Q: An aspartate sits one helical turn from a pair of leucines on the target, the sulfur relay protein TusB from Photobacterium. The binder facing it is a nanobody, numbered sequentially rather than by an antibody scheme.

Target: MLHMIFSSPFQNRALQQCMAQLLPGDEILLLQDGVVAATAPGQLESVLTQGVAVYALDTDLLARGLAGRVVSEVEVIDHNRFVELTVCHPNCMKWA

Starting binder: QVQLQESGGGLVQAGGSLRLSCAASERLSSSYRVGWFRQAPGREREFLAQITWFNGRAYYAESVKDRTTISRDNAKNTVYLEMNNLNADDTGIYFCAAKRGPRRTAESYYDYWGQGTQVTVSS

Predicted starting complex, target first:
């Protein structure tokens, strides 16, 4: 399943709730204000150490001035890669 | 689908510098990382440096980081490798390679490879 996180981890607990419900093969996609988590390695440590793939959309990072702060473990993606991810997963869940 | 072409190899004197270019056949997206590797005769391919296309952040092998610079030019769709203070151990074939995903340095993670360019360091 692809979990789409739309809100900052400093705004609410959406990301934390998502990480508590991950199953094998699940992946995390950070969108809109959710891309703030890509600059805060402590917020993602538990899932990154488990080898869970974490993605962040390039346009959302750029709109927030966060491009230079993205941690190396997060994959920055463009719209083409975003479409690929949504095709590869049978289901997507939104967290806001 | 990404094709890579290295250039700038040749004969260099010891103590000199090399400056290599890697041109990509198409505009690289934010998802790409581009690395440089080298292979000395009879040895395994060695990671040198990697650049993240999105923000230009570089990562270097410890053995070369004090004399090596990787950079990119978005307008030219090109990655550069500059290495100073060359010695005979720097002789080999230099390869440009591209991958998507997080930072990984092992050659098995790279999906697209150039043909390589020969660098020979003479005394």
């Amino acid at each position: 399943m692809l979990h789409m996180i739309f809100s900052s981890p400093f705004q609410n607990r959406a990301l934390q709730q998502c990480m508590a419900q991950l199953l094998p093969g699940d992946e995390i996609l950070l969108l809109q204000d959710g891309v703030v988590a890509a600059t805060a390695p402590g917020q993602l440590e538990s899932v990154l150490t488990q080898g869970v793939a974490v993605y962040a959309l390039d346009t959302d990072l750029l709109a927030r001035g966060l491009a230079g702060r993205v941690v190396s473990e997060v994959e920055v993606i463009d719209h083409n890669r975003f479409v690929e991810l949504t095709v590869c997963h049978p289901n997507c869940m939104k967290w806001a | 689908q990404v094709q890579l072409q290295e250039s700038g190899g040749g004969l260099v004197q010891a103590g000199g510098s090399l400056r290599l270019s890697c041109a990509a056949s198409e505009r690289l997206s934010s998802s790409y990382r581009v690395g440089w590797f080298r292979q000395a005769p009879g040895r395994e391919r060695e990671f040198l440096a990697q650049i993240t296309w999105f923000n230009g952040r570089a990562y270097y092998a410890e053995s070369v980081k004090d004399r090596t610079t990787i950079s990119r030019d978005n307008a030219k769709n090109t990655v550069y490798l500059e290495m100073n203070n060359l010695n005979a151990d720097d002789t080999g074939i230099y390869f440009c390679a591209a991958k998507r995903g997080p930072r990984r340095t092992a050659e098995s993670y790279y999906d697209y490879w150039g043909q390589g360019t020969q660098v020979t360091v003479s005394s």

What else is at this site?

A: Beside the helix bearing D58, L61 and L62, the target offers A67 and G68, a loop around S72, a strand from E75 to I77, and helical R81 and E84. All structures and binding effects here are computed, and none has been tested experimentally.

Q: The starting binder is the reference until a variant improves on it. Its S30, in CDR1, hydrogen-bonds to and packs against target D58, while P102, in CDR3, grazes target S72, E73 and E75. Does S30->K/P102->R leave predicted binding better or worse?

A: Worse. The model cannot place the variant reliably. Lysine may be too long for the close contact with D58, or losing proline may loosen CDR3, but the two effects cannot be separated.

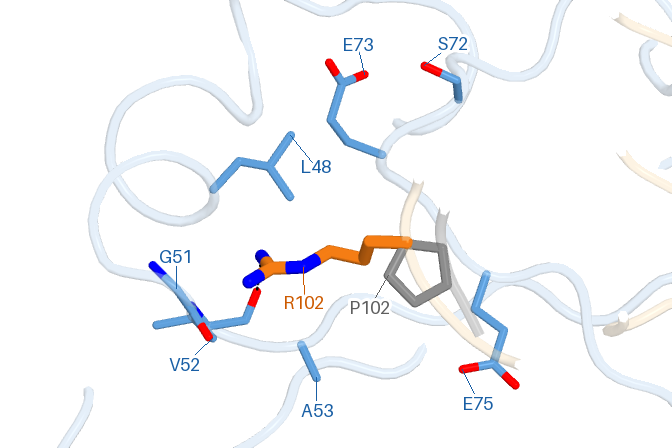
P102->R near target S72, E73 and E75, with the old side chain gray, the new one orange and target residues blue. Each close-up shows one of several predicted models, with close polar atoms joined by dashes; a bond that most other predictions lack is treated as absent in the text.

Q: Binder F54, in CDR2, packs against target D58, L61, L62, A67 and V76. Is the F54->T variant predicted to be a poorer binder?

A: Yes, a poorer binder, with no dependable pose. Threonine is probably too small and polar to cover this largely hydrophobic patch as the phenyl ring does.

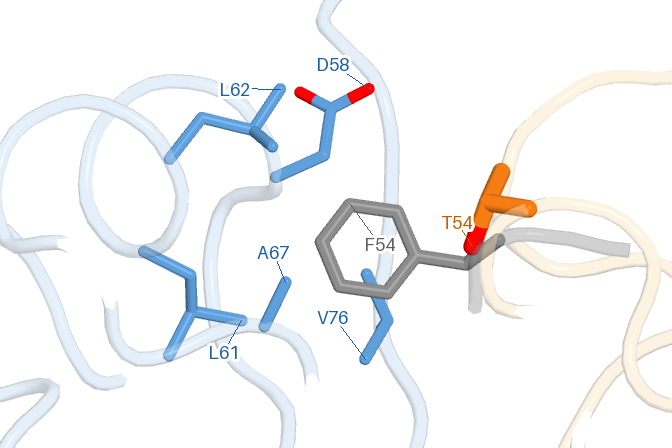
F54->T laid onto the reference pose, among target D58, L61, L62, A67 and V76.

Q: Next door, binder N55 hydrogen-bonds to the backbone of target A67. Any predicted binding penalty from N55->G?

A: Yes, a penalty, and the docking becomes uncertain. Glycine has no side chain to make that bond, and its flexibility may also unsettle the loop carrying F54.

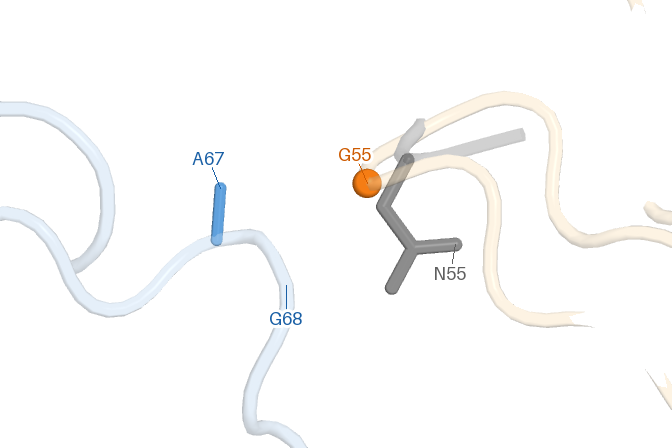
N55->G beside target A67 and G68.

Q: Binder R100, in CDR3, forms a salt bridge with target E84 but lies near the like charge of target R81. Tell me whether R100->D leaves modeled binding better or worse.

A: Worse, and no trustworthy pose emerges. Aspartate could in principle pair with R81, but it gives up the bridge to E84, which appears to matter more.

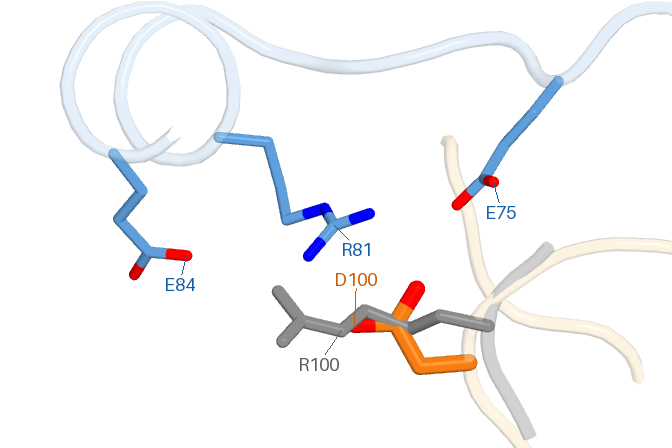
R100->D near target E75, R81 and E84.

Q: Binder S31, in CDR1, hydrogen-bonds to the backbone of target V76. Is S31->D expected to make a poorer binder?

A: Yes, a poorer one, whose placement is unclear. Aspartate lacks serine's hydroxyl donor and brings negative charge toward target E75 and D78, either of which could be costly.

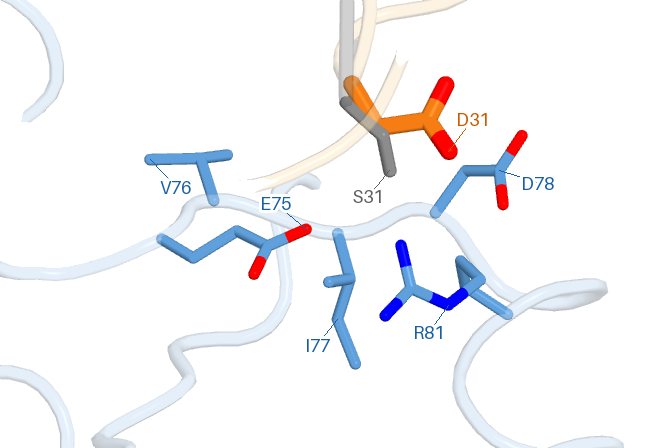
S31->D beside target E75, V76, I77 and D78.

Q: Binder T52, in CDR2, has no consistent contact with the target. Any computed penalty from T52->S?

A: None; it's a bonus, and this variant becomes the reference. S52 makes no steady contact either. Elsewhere, binder R103 gains a backbone-to-backbone hydrogen bond with target S72, while binder R57 loses its bond to the backbone of target V70. Removing a methyl group may let the loops settle differently.

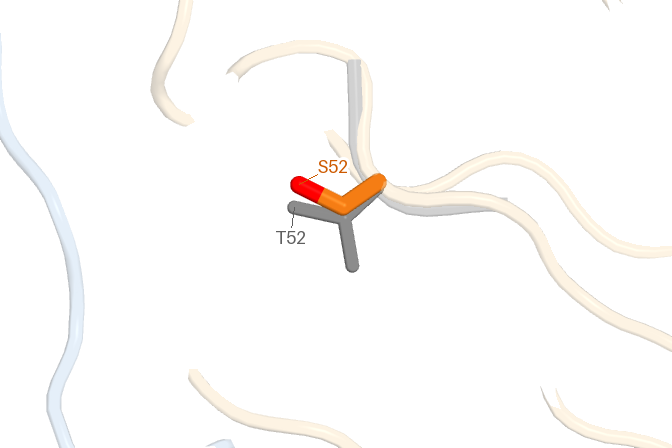
T52->S, with no target residue close enough to draw.

Q: In this new reference, binder S31 still bonds to the backbone of target V76. Does S31->L leave predicted binding better or worse?

A: Far worse, with no credible docking. Leucine is bulky and its side chain cannot hydrogen-bond. Together with the aspartate result, this suggests that a small, neutral hydroxyl suits the spot against the target's strand.

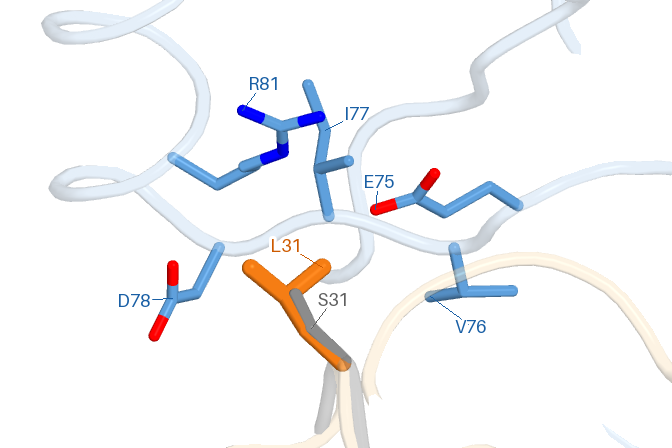
S31->L laid onto the reference pose, beside target E75, V76, I77 and D78.

Q: Binder P102 now packs against target E73. Is the P102->Q variant a poorer binder in the model?

A: Yes, a poorer binder. Q102 hydrogen-bonds to the backbone of E73 and binder R57 regains target V70, but binder S31 loses its bond to target V76. Proline's rigidity may help seat the binder in a way that the new bonds do not repay.

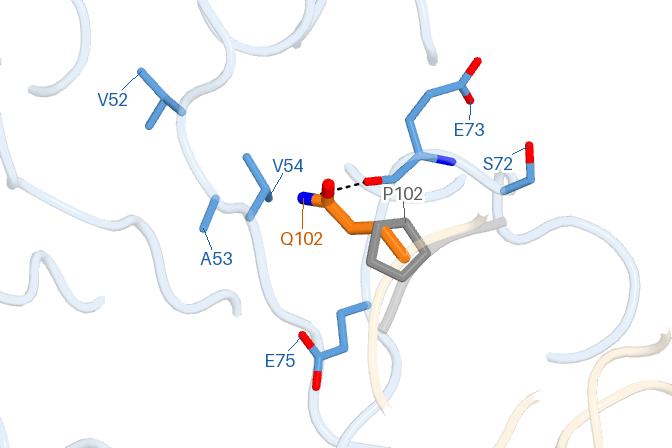
P102->Q near target S72, E73 and E75.

Q: Binder R103, in CDR3, packs against target S72 and shares a backbone hydrogen bond with it. Any predicted penalty from R103->T?

A: Yes, a penalty. T103 keeps the backbone bond but loses the packing, and the bond from binder S31 to target V76 disappears again. Arginine's long side chain probably helps steady the binder against this loop.

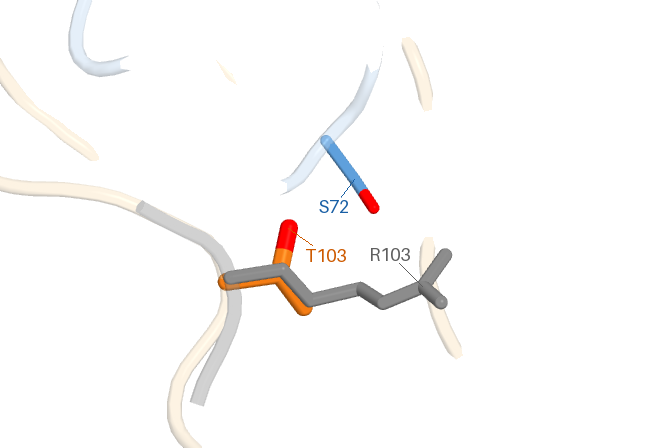
R103->T beside target S72.

Q: Binder R33, in CDR1, only brushes target S72, where R103 packs and bonds. Tell me whether R33->N/R103->Y leaves expected binding better or worse.

A: Worse. N33 has no lasting contact, and Y103 packs on S72 without the backbone bond. Binder R57 recovers target V70, while binder S31 again lets go of target V76. The lost bonds may explain the decline, though neither substitution can be blamed alone.

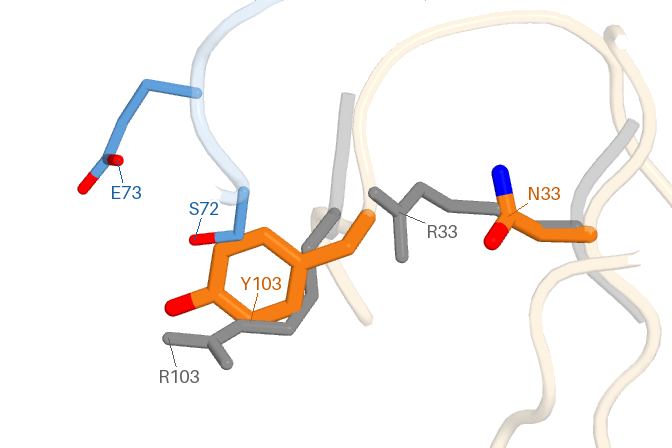
R33->N/R103->Y near target S72 and E73.

Q: Binder R100 still bridges to target E84, close to target R81. Is the R100->N variant predicted to be a poorer binder?

A: Yes, a far poorer one, and the model finds no convincing pose. Asparagine is neutral, so added repulsion cannot explain both this and the aspartate result. What both lack is the long, positive side chain that reaches E84.

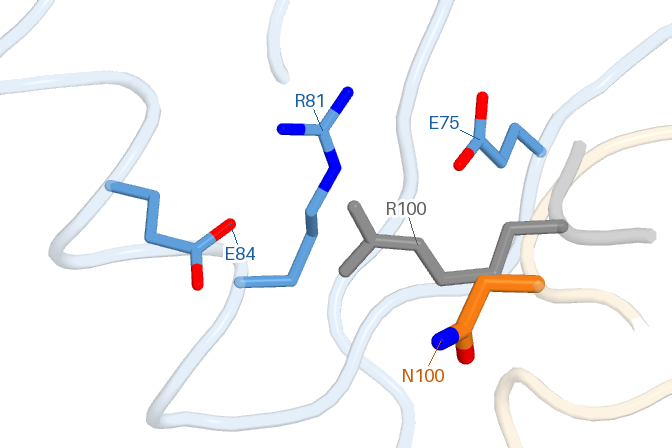
R100->N near target E75, R81 and E84.

Q: Binder F54 still rests on the patch around target L61, L62 and V76. Any modeled binding penalty from F54->Y?

A: Yes, a large penalty, and the binder's position becomes doubtful. Tyrosine keeps the ring, but its hydroxyl may lack room or a bonding partner. With threonine also disfavored, the patch seems to need both the size and the nonpolar character of phenylalanine.

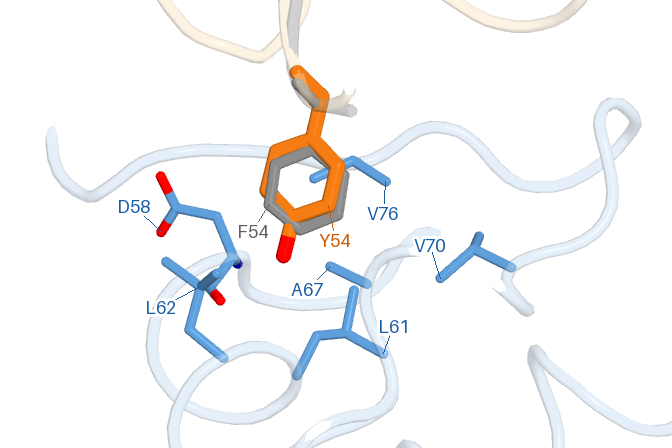
F54->Y laid onto the reference pose, among target D58, L61, L62, A67, V70 and V76.

Q: Binder S29, in CDR1, grazes target D78, and R57, in CDR2, hydrogen-bonds to the backbone of target G68. Does S29->T/R57->T leave predicted binding better or worse?

A: Neither; it looks about equal, so the reference stays. T29 still grazes D78, and T57 has no regular contact. The bond to G68 seems dispensable, unless T29 is masking its loss.

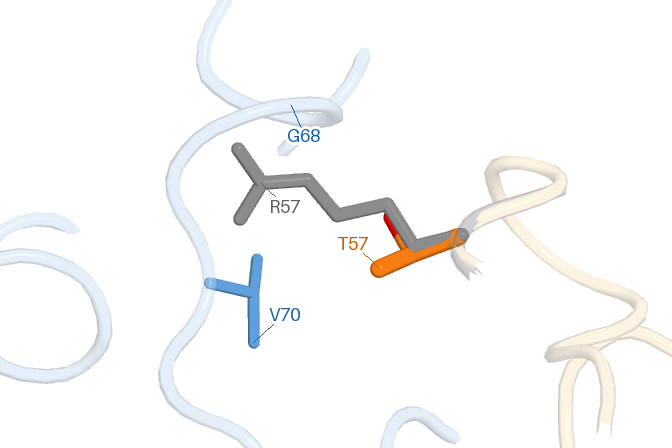
R57->T near target G68 and V70.

Q: Binder S108, in CDR3, makes no steady contact with the target. Is the S108->E variant computed to be a poorer binder?

A: No, an equivalent binder, and the substitution is not kept. E108 also stays clear of the target, probably too far away for its charge to matter.

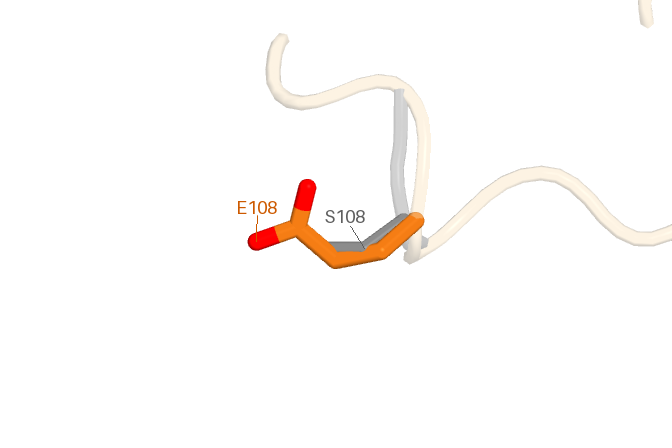
S108->E, with no target residue within drawing range.

Q: Binder S29 lightly touches target D78, and T105, in CDR3, has no persistent contact. Any predicted penalty from S29->T/T105->V?

A: None; it's a bonus, and both substitutions enter the reference. T29 touches D78 just as lightly and V105 remains out of contact, so the contacts do not explain the gain. Neither is tried alone, so the credit stays with the pair.

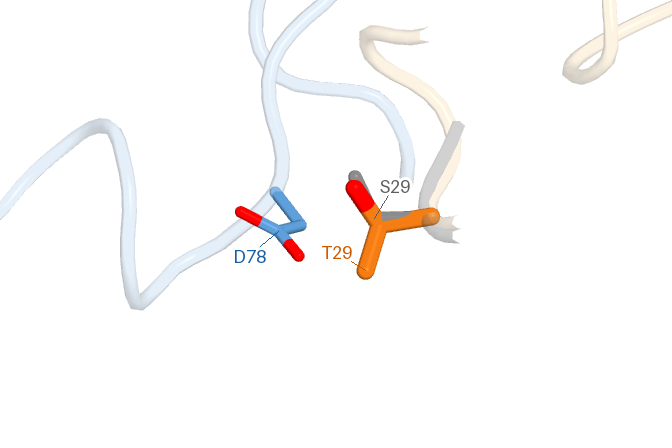
S29->T beside target D78.

Q: Binder S30 hydrogen-bonds to target D58 and packs against it. Tell me whether S30->T leaves modeled binding better or worse.

A: Better, and it is carried forward. T30 keeps both interactions. Binder S31 now also bonds to and packs against target E75, and binder R100 packs against target R81. Threonine preserves the hydroxyl, and its branching may settle CDR1 into a closer fit.

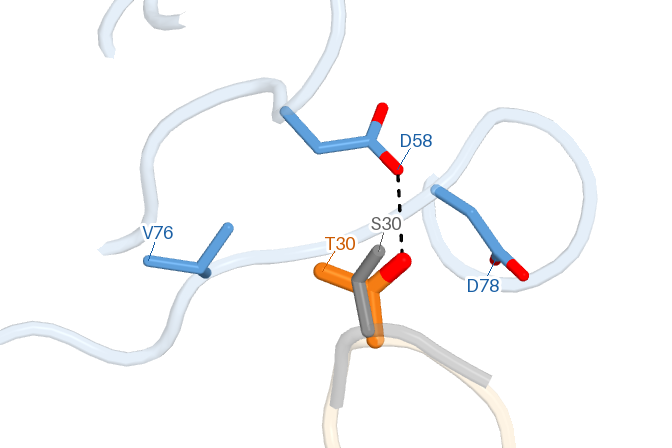
S30->T among target D58, V76 and D78.

Q: Binder K99, in CDR3, has no stable contact with the target. Is the K99->Y variant expected to be a poorer binder?

A: No, it is a better binder in the model and becomes the reference. Y99 makes no steady contact itself, but binder T30 gains packing against target I77. The effect is presumably indirect, perhaps through the ring supporting the binder's own loops.

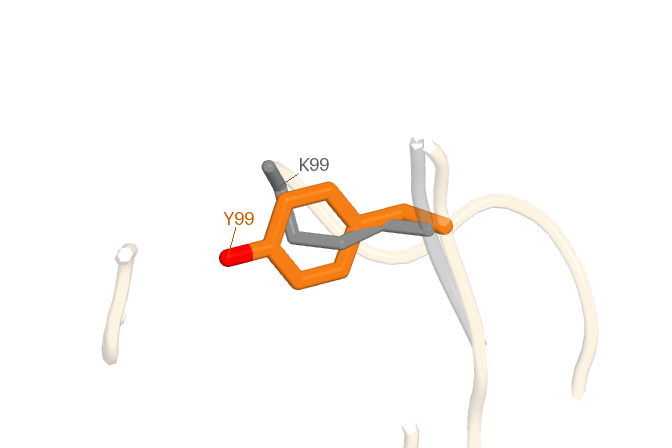
K99->Y, with no target residue near enough to show.

Q: Binder T30 now bonds to target D58 and packs against D58, V76 and I77. Any predicted penalty from T30->S?

A: None, and no bonus either, so T30 stays. S30 keeps its hold on D58 but loses the packing on V76 and I77, while binder S31 gains a backbone-to-backbone bond with V76. That may compensate, and threonine's earlier advantage seems to depend on the surrounding sequence.

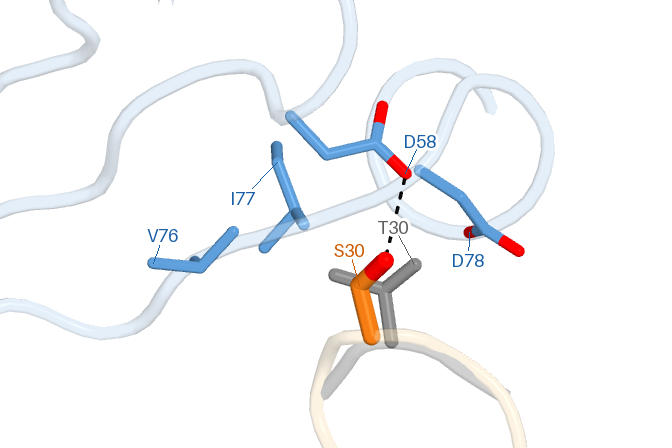
T30->S among target D58, V76, I77 and D78.

Q: Which design comes out best overall?

A: The one carrying S29->T/S30->T/T52->S/K99->Y/T105->V. It is predicted to bind far better than the starting binder, and its interface is modeled with confidence.

Final binder: QVQLQESGGGLVQAGGSLRLSCAASERLTTSYRVGWFRQAPGREREFLAQISWFNGRAYYAESVKDRTTISRDNAKNTVYLEMNNLNADDTGIYFCAAYRGPRRVAESYYDYWGQGTQVTVSS

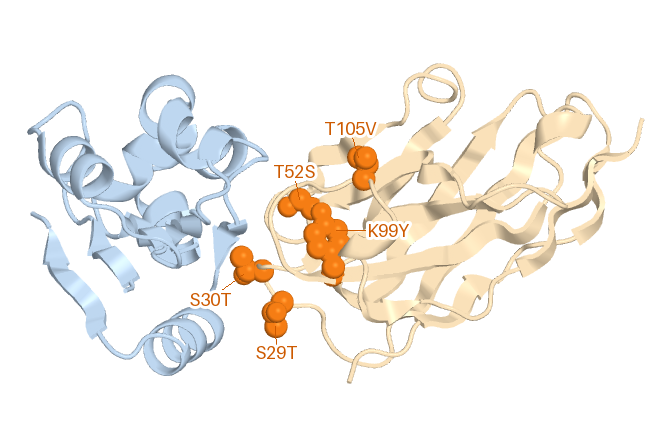
The whole final complex, with the target pale blue, the binder pale orange and side chains that differ from the start as orange spheres.

Q: What does this target want from a binder?

A: The predictions favor phenylalanine at binder position 54, on the patch formed by target D58, L61, L62, A67 and V76, with N55 bonding to the backbone of A67. In CDR1 they favor small hydroxyl side chains: threonine or serine at 30 for target D58, and serine at 31 for target E75 and V76. In CDR3 they favor R100 reaching target E84, P102 against target E73 and V74, and R103 on target S72.

Away from direct contact, the models prefer binder S52, Y99 and the T29/V105 pair, while positions 57 and 108 appear more tolerant. They argue against shrinking F54 or adding a hydroxyl to it, removing the side chain at 55, putting bulk or negative charge at 31, replacing P102 or R103, and giving up the positive charge at 100.